# Substitutions in a nanobody modelled against a Corynebacterium callunae methyltransferase

The starting design was a 119-residue nanobody (VHH), modelled against a helical surface and adjoining loops of the methylated-DNA--protein-cysteine methyltransferase of Corynebacterium callunae. All structures and changes in binding were computed, and none was checked experimentally. Residues are numbered sequentially along each chain, not by an antibody scheme.

Target sequence, possibly a single domain: MEELDFMVLSLVDAIPPGRVATYGDIAALAGTGPRQVGRIMAEKGQLSNWWRVVRFDGGSQVAAAAKLKWESEGIAHSTGRNPKVRMQSHRLSETELLSLSVY

Starting nanobody: QVQLVESGGGLVQPGGSLRLSCAASGSIGGIVVMGWYRQAPGEQRESVASMFTTGREMYADSVKGRFTISRDNAKNTVALQMNSLKPEDTAVYYCHARVVIGYRQVDYWGQGTQVTVSS

Here is the predicted structure of the unmutated complex.
Amino acid sequence: MEELDFMVLSLVDAIPPGRVATYGDIAALAGTGPRQVGRIMAEKGQLSNWWRVVRFDGGSQVAAAAKLKWESEGIAHSTGRNPKVRMQSHRLSETELLSLSVY
Amino acid sequence: QVQLVESGGGLVQPGGSLRLSCAASGSIGGIVVMGWYRQAPGEQRESVASMFTTGREMYADSVKGRFTISRDNAKNTVALQMNSLKPEDTAVYYCHARVVIGYRQVDYWGQGTQVTVSS
Repeated sequence: MEELDFMVLSLVDAIPPGRVATYGDIAALAGTGPRQVGRIMAEKGQLSNWWRVVRFDGGSQVAAAAKLKWESEGIAHSTGRNPKVRMQSHRLSETELLSLSVY
Repeated sequence: QVQLVESGGGLVQPGGSLRLSCAASGSIGGIVVMGWYRQAPGEQRESVASMFTTGREMYADSVKGRFTISRDNAKNTVALQMNSLKPEDTAVYYCHARVVIGYRQVDYWGQGTQVTVSS
């Protein structure tokens, strides 16, 4: 596994249950860009707690599957066909992001 | 290895200003974030302000609008401009860098510089 791929997936797994981060949040911690995080998550995301990474607005390309995981962890989200995480309640704060690391 | 050297601490009256500086040296190519933490007696070390290599800035709520982080990439330094200082800002301030090394992240810390805000 490439070093960047491992770093991204490990940072995603470090997100606490019940909380989410954006692709940009993970990119900043990994020292890369959101597009690279998106590519890695599309290719290998299922090796991680992938439902804890969402778009800036709380959306997901796989929202129907993610909804089951969000509900199991008490992650509030909008109703309807394209649910979005309630980011004000569940997105890691700026200081909480810095607590994520990969040993 | 990364070495971090802080400067600029001291004693200042409430409402005053200080500027902290931190220089990084050594194997600095893998730094992804640099910033400042502080620790008051009997308290845990807390994040104050950080700057990612992407230019993204982060601030603790208690310092927003009063503190500004900046970076000089040519000198591998970060600075913290601290304005409108309050007694509650009294602490040892530590420079912090997080470095990606292979499959791991490693945190490096400076020795700390005392900031005292008192009349």

In the binder's CDR2, Phe52 lay against target Ala28, Leu29 and Leu98, and Arg56 formed a salt bridge with target Asp25. In CDR3, Arg98 hydrogen-bonded to the backbone of target Leu98 and Leu100, Tyr103 rested on target Glu3 and Phe6, and Gln105 met target Met7 and Val102. Each candidate was built on the current lead, initially this design, and compared with it.

1. With V33S and R98Q in place, the binder was predicted to fall far below the starting design. Ser33 lost valine's marginal contact with target Leu98. Gln98, shorter than arginine and uncharged, only grazed target Leu29 and no longer bonded to the backbone of target Leu98 and Leu100. Binder Gln105 also lost hydrogen bonds, and new contacts elsewhere apparently did not compensate.

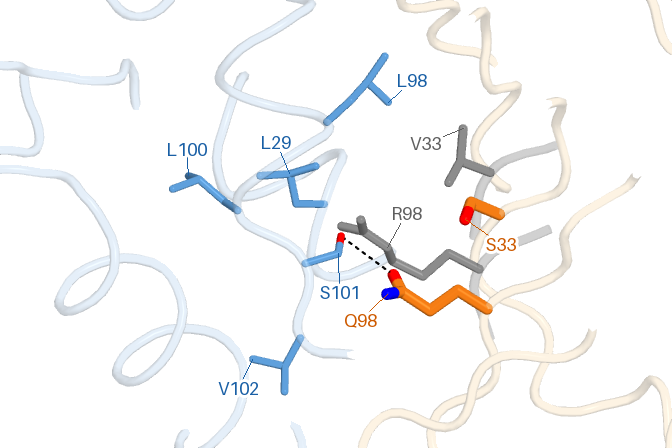
R98Q and V33S near target Leu29, Leu98 and Leu100, with old side chains gray, new ones orange and target residues blue. Each close-up shows one of several predicted models, with close polar atoms joined by dashes; the description keeps to bonds found in a majority of the models.

2. When the binder carried R98K and Y103F, its predicted affinity rose. Lys98 kept the positive charge and the bond to the backbone of target Leu100, and added a hydrogen bond to target Ser101 and contact with Leu29. Phe103 stayed on target Glu3 and Phe6, so tyrosine's hydroxyl bond to the Met1 backbone seemed dispensable. Neither substitution could be credited alone, and this candidate became the lead.

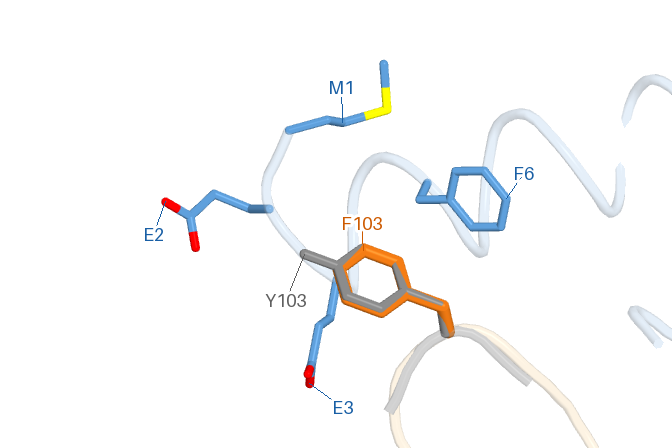
Y103F beside target Met1, Glu3 and Phe6.

3. V33L and M58Y sent predicted binding far below that of the current lead. Leu33 touched target Leu98 as valine had. Tyr58 gained a hydrogen bond to target Thr95 but lost methionine's contact with Leu97, and binder Tyr59 lost its backbone bond to target Glu94. A rigid ring may have fitted this helix less well than flexible methionine.

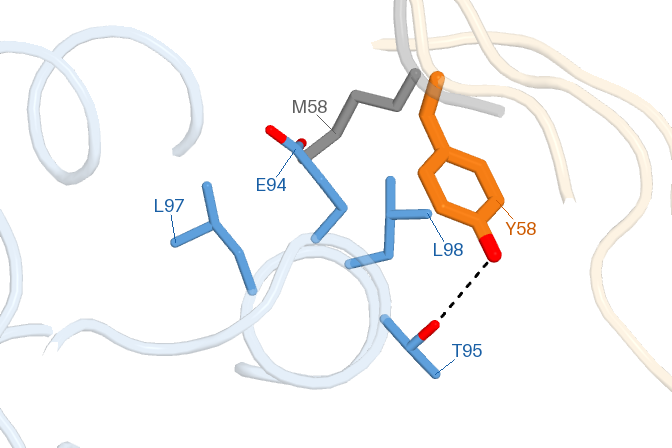
M58Y beside target Glu94, Thr95, Leu97 and Leu98.

4. With V32L and F52I, the binder greatly underperformed the lead in the prediction and could not be placed reliably. Val32, in CDR1, had touched target Gly31, and Phe52 had covered target Ala28, Leu29 and Leu98. Branched isoleucine may have been a poor replacement for a flat ring, but no contacts could be trusted to show this.

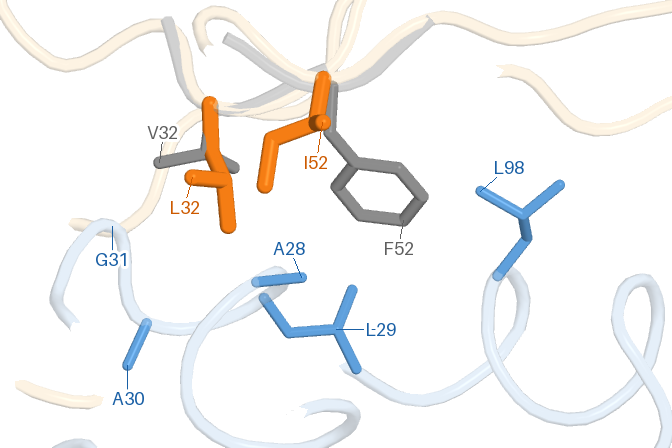
V32L and F52I, laid onto the earlier pose, near target Ala28, Leu29, Gly31 and Leu98.

5. Given V32Y and R56S, the binder's expected affinity fell steeply, and its position on the target was uncertain. Tyrosine added bulk where valine had met target Gly31, and serine could not reproduce arginine's salt bridge with target Asp25. Either could have been responsible.

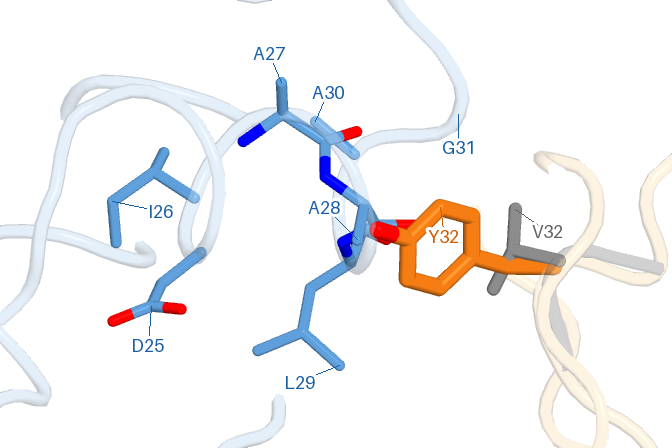
V32Y, laid onto the earlier pose, near target Ala28, Ala30 and Gly31.

6. V100I and F103L left computed binding about level with the lead, which was retained. Ile100 kept valine's contact with target Met7 and also reached Ala30, while binder Val32 lost touch with target Gly31. Leu103 took over the ring's contacts with target Glu3 and Phe6, suggesting that a nonpolar side chain sufficed there.

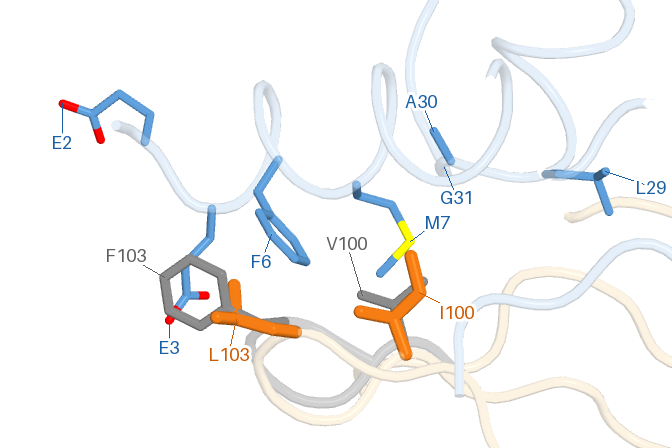
F103L and V100I near target Glu3, Phe6, Met7 and Ala30.

7. With S50T and G102L, the binder was predicted to trail the lead by a wide margin. Thr50 still met target Leu98, and Leu102 only brushed target Glu3, much as glycine had. The losses lay elsewhere: binder Lys98 let go of target Leu29 and Ser101, and Gln105 of the Leu29 backbone. The added bulk may have disturbed the seating of CDR3.

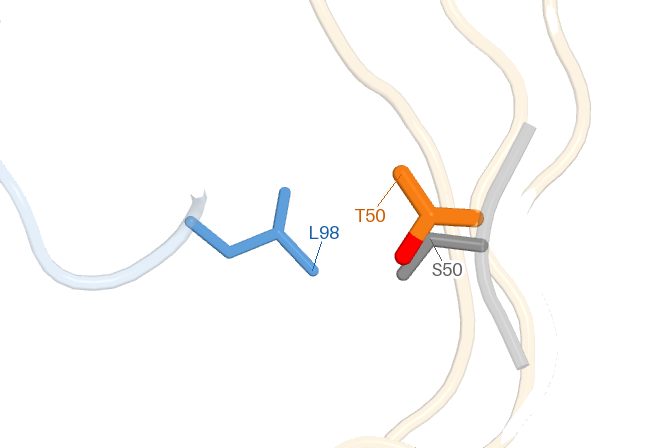
S50T beside target Leu98.

8. When R56E and Y59M were introduced, predicted affinity dropped sharply and no dependable binding arrangement emerged. Glutamate put a negative charge where arginine had paired with target Asp25, which plausibly caused repulsion. Tyr59 had bonded to target Glu94 through its backbone, so the effect of changing its side chain was unclear.

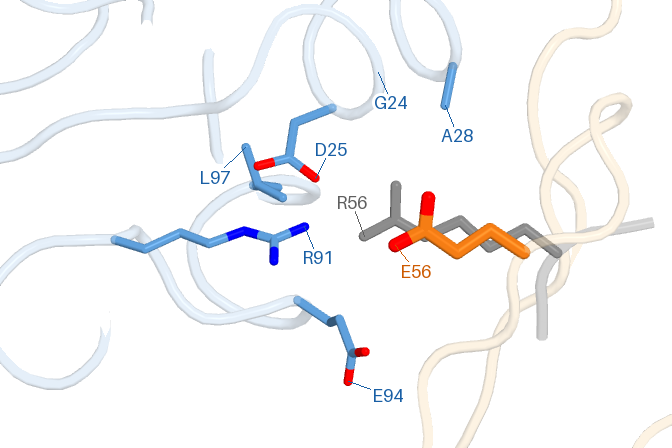
R56E near target Asp25, Arg91 and Glu94.

9. F52Y and Q105L moved predicted binding up, and both were carried forward in a new lead. Tyr52 preserved the ring's contacts with target Ala28, Leu29 and Leu98. Leu105 gave up glutamine's side-chain hydrogen bonds but nestled against target Met7 and Val102, a nonpolar setting that probably suited it, and kept the backbone pairing with Val102. Binder Arg56 added a salt bridge to target Glu94 and Asp107 a hydrogen bond to target Ser101, while Val32 and Tyr59 lost their contacts. The two substitutions' contributions were not separated.

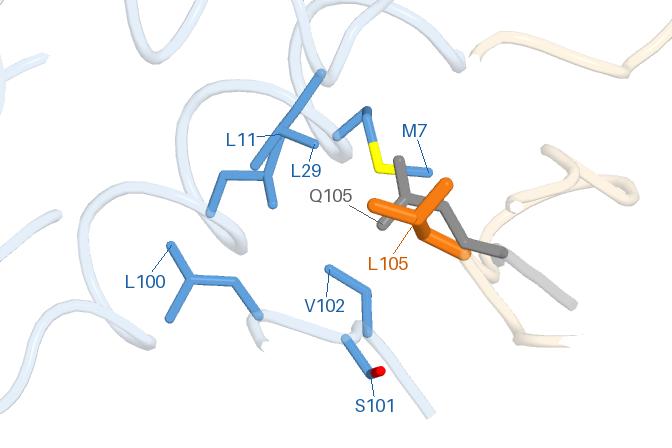
Q105L among target Met7, Leu29 and Val102.

10. With G102A and L105Y, the binder fell well short of the new lead in the prediction. Ala102, like glycine, scarcely met target Glu3. Tyr105 reached further than leucine, adding target Leu11, Ser101 and a bond to the Leu29 backbone. However, binder Ser47, Lys98 and Asp107 lost contacts with target Thr95, Leu98 and Ser101 respectively, so the larger ring may have been accommodated at their expense.

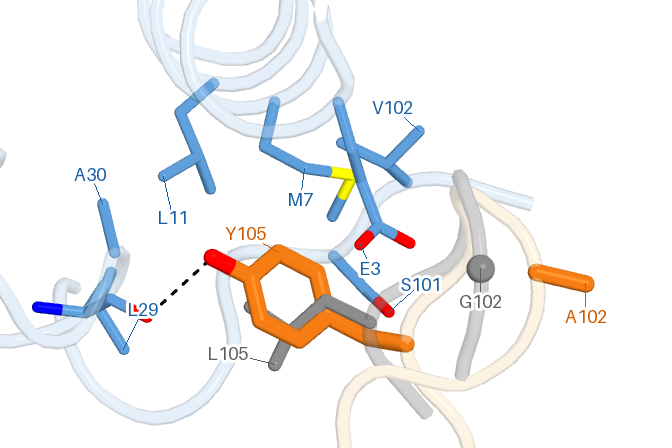
L105Y and G102A near target Glu3, Met7, Leu11, Ser101 and Val102.

11. Once the binder carried R56E and V100I, its expected affinity fell. Glu56 made no lasting contact, forfeiting the salt bridges to target Asp25 and Glu94, while Ile100 again met target Met7 and Ala30. Because V100I had been tolerated in candidate 6, the charge reversal was the likelier cause.

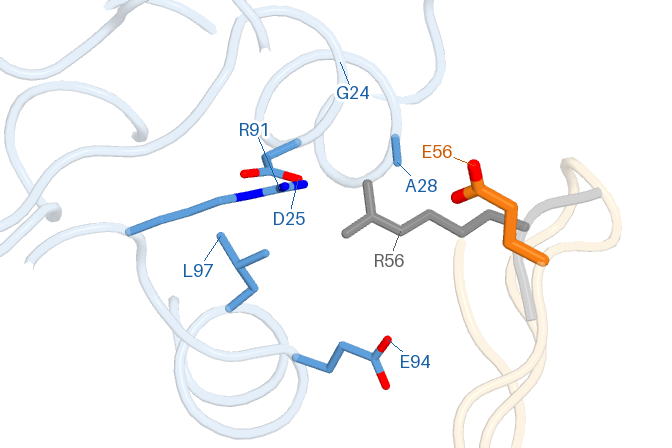
R56E near target Asp25, Arg91 and Glu94.

12. S50A and R104T kept predicted binding roughly flat, and the lead was unchanged. Ala50 touched target Leu98 as serine had, and Thr104 replaced arginine against the target's Tyr103. Neither the serine hydroxyl nor the arginine charge appeared important.

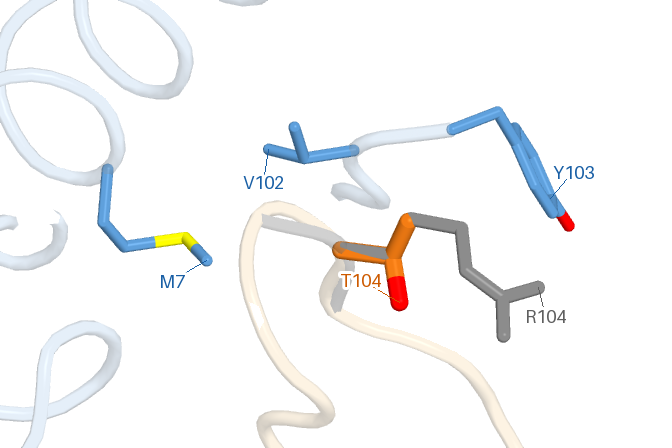
R104T near target Val102 and Tyr103.

13. With G102R and F103L, the binder approximately matched the lead in the prediction and did not replace it. Arg102 formed a salt bridge with target Glu3, which glycine had hardly contacted, and Leu103 again lay on target Glu3 and Phe6. The new charge pair may have been worth little because of competition from water.

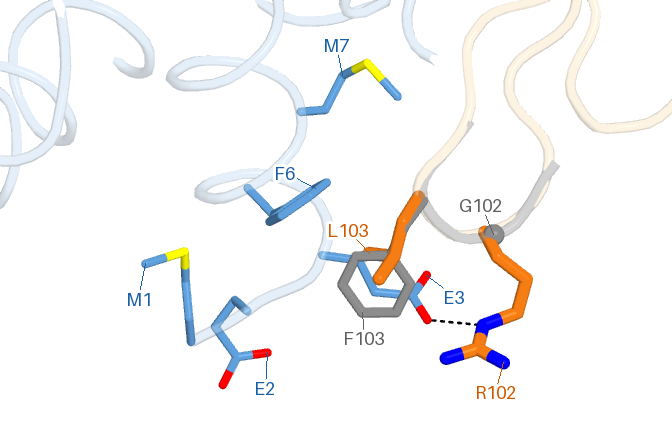
F103L and G102R near target Glu3 and Phe6.

14. When Y52W and R56L were combined, computed affinity fell far below the lead's. Trp52 covered the same target residues as tyrosine, but uncharged Leu56 lost the salt bridges to target Asp25 and Glu94 and found no stable partner. Binder Ser47 and Ser50 also lost their contacts. The missing charge probably mattered, although crowding by tryptophan could not be excluded.

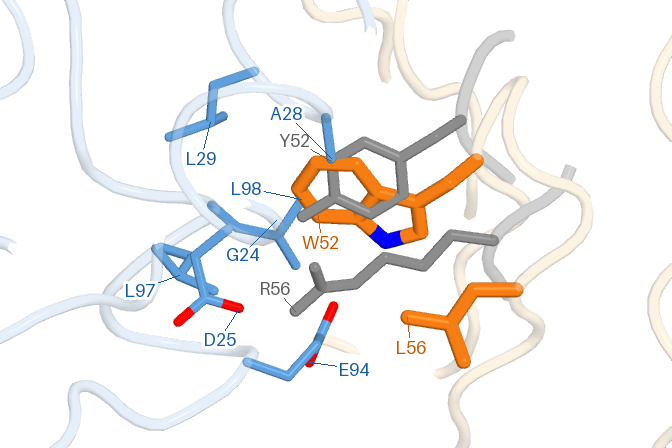
Y52W and R56L near target Asp25, Ala28, Leu29, Glu94 and Leu98.

15. V33L and R56Y took predicted binding steeply down and left the binder's placement unresolved. Val33 had rested on target Leu98, and tyrosine could not supply arginine's charge to target Asp25 and Glu94. Both positions had also been altered in earlier weak candidates, so the cause was ambiguous.

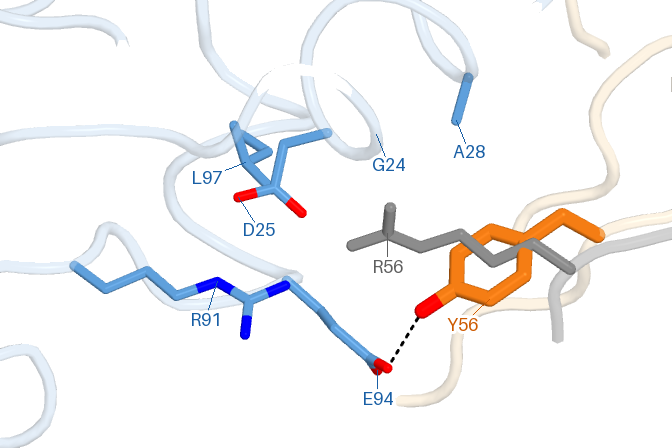
R56Y near target Asp25, Arg91 and Glu94.

16. With Y52N and F103Y, the binder greatly underperformed the lead in the prediction. Small, polar Asn52 exchanged the ring's packing for a hydrogen bond to the backbone of target Ala28. The binder shifted, and its Val33 left target Leu98. Tyr103 restored the starting design's bond to target Met1, so loss of the ring at position 52 was the likelier explanation.

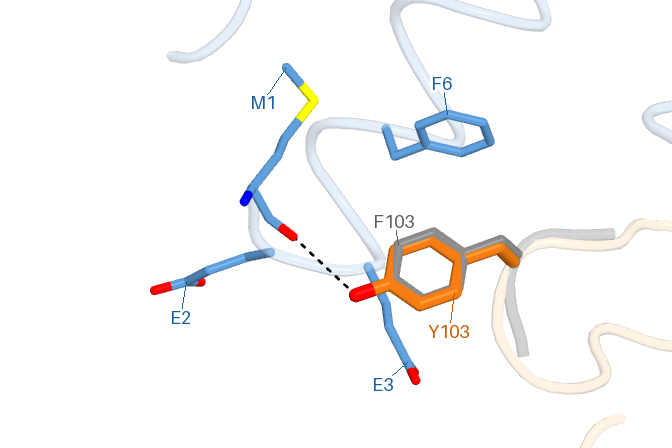
F103Y beside target Met1, Glu3 and Phe6.

17. Given V32L and K98R, the binder's predicted affinity fell sharply, and the complex could not be modelled with confidence. Val32 had skimmed target Ala28 through Gly31, and Lys98 had engaged target Leu29, Leu98 and Leu100. Arginine had worked at position 98 in the starting design, whereas every enlargement of Val32 accompanied an unreliable model, pointing tentatively to crowding at position 32.

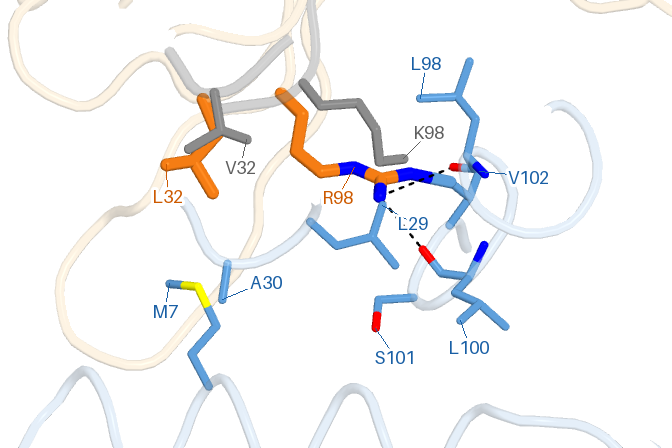
K98R and V32L near target Leu29, Ala30, Leu98 and Leu100.

Candidate 9 was the best design overall, carrying F52Y, R98K, Y103F and Q105L. It was predicted to bind far better than the starting design, with a confidently modelled interface.

Final nanobody: QVQLVESGGGLVQPGGSLRLSCAASGSIGGIVVMGWYRQAPGEQRESVASMYTTGREMYADSVKGRFTISRDNAKNTVALQMNSLKPEDTAVYYCHAKVVIGFRLVDYWGQGTQVTVSS

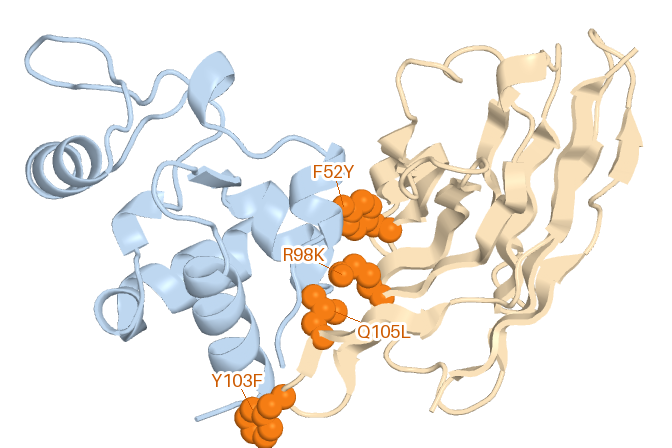
The final complex, with the target pale blue, the binder pale orange and side chains that differ from the start as orange spheres.

The predictions favored a binder that covered target Ala28, Leu29 and Leu98 with phenylalanine or tyrosine at position 52 and offered Arg56 to target Asp25 and Glu94. They also favored a long, positive side chain at 98 to bond with the target backbone around Leu100, with lysine in the best design. Nonpolar residues suited the target's Phe6, Met7 and Val102: valine or isoleucine at 100, phenylalanine or leucine at 103, and leucine at 105. Serine or alanine served at 50, and position 104 accepted threonine.

Since substitutions came in pairs, the warnings were provisional. The predictions disfavored removing the charge at 56 or 98, removing the ring at 52, enlarging Val32, replacing Val33, and placing tyrosine at 58 or 105. Additional contacts did not reliably improve predicted binding, particularly when established ones were lost.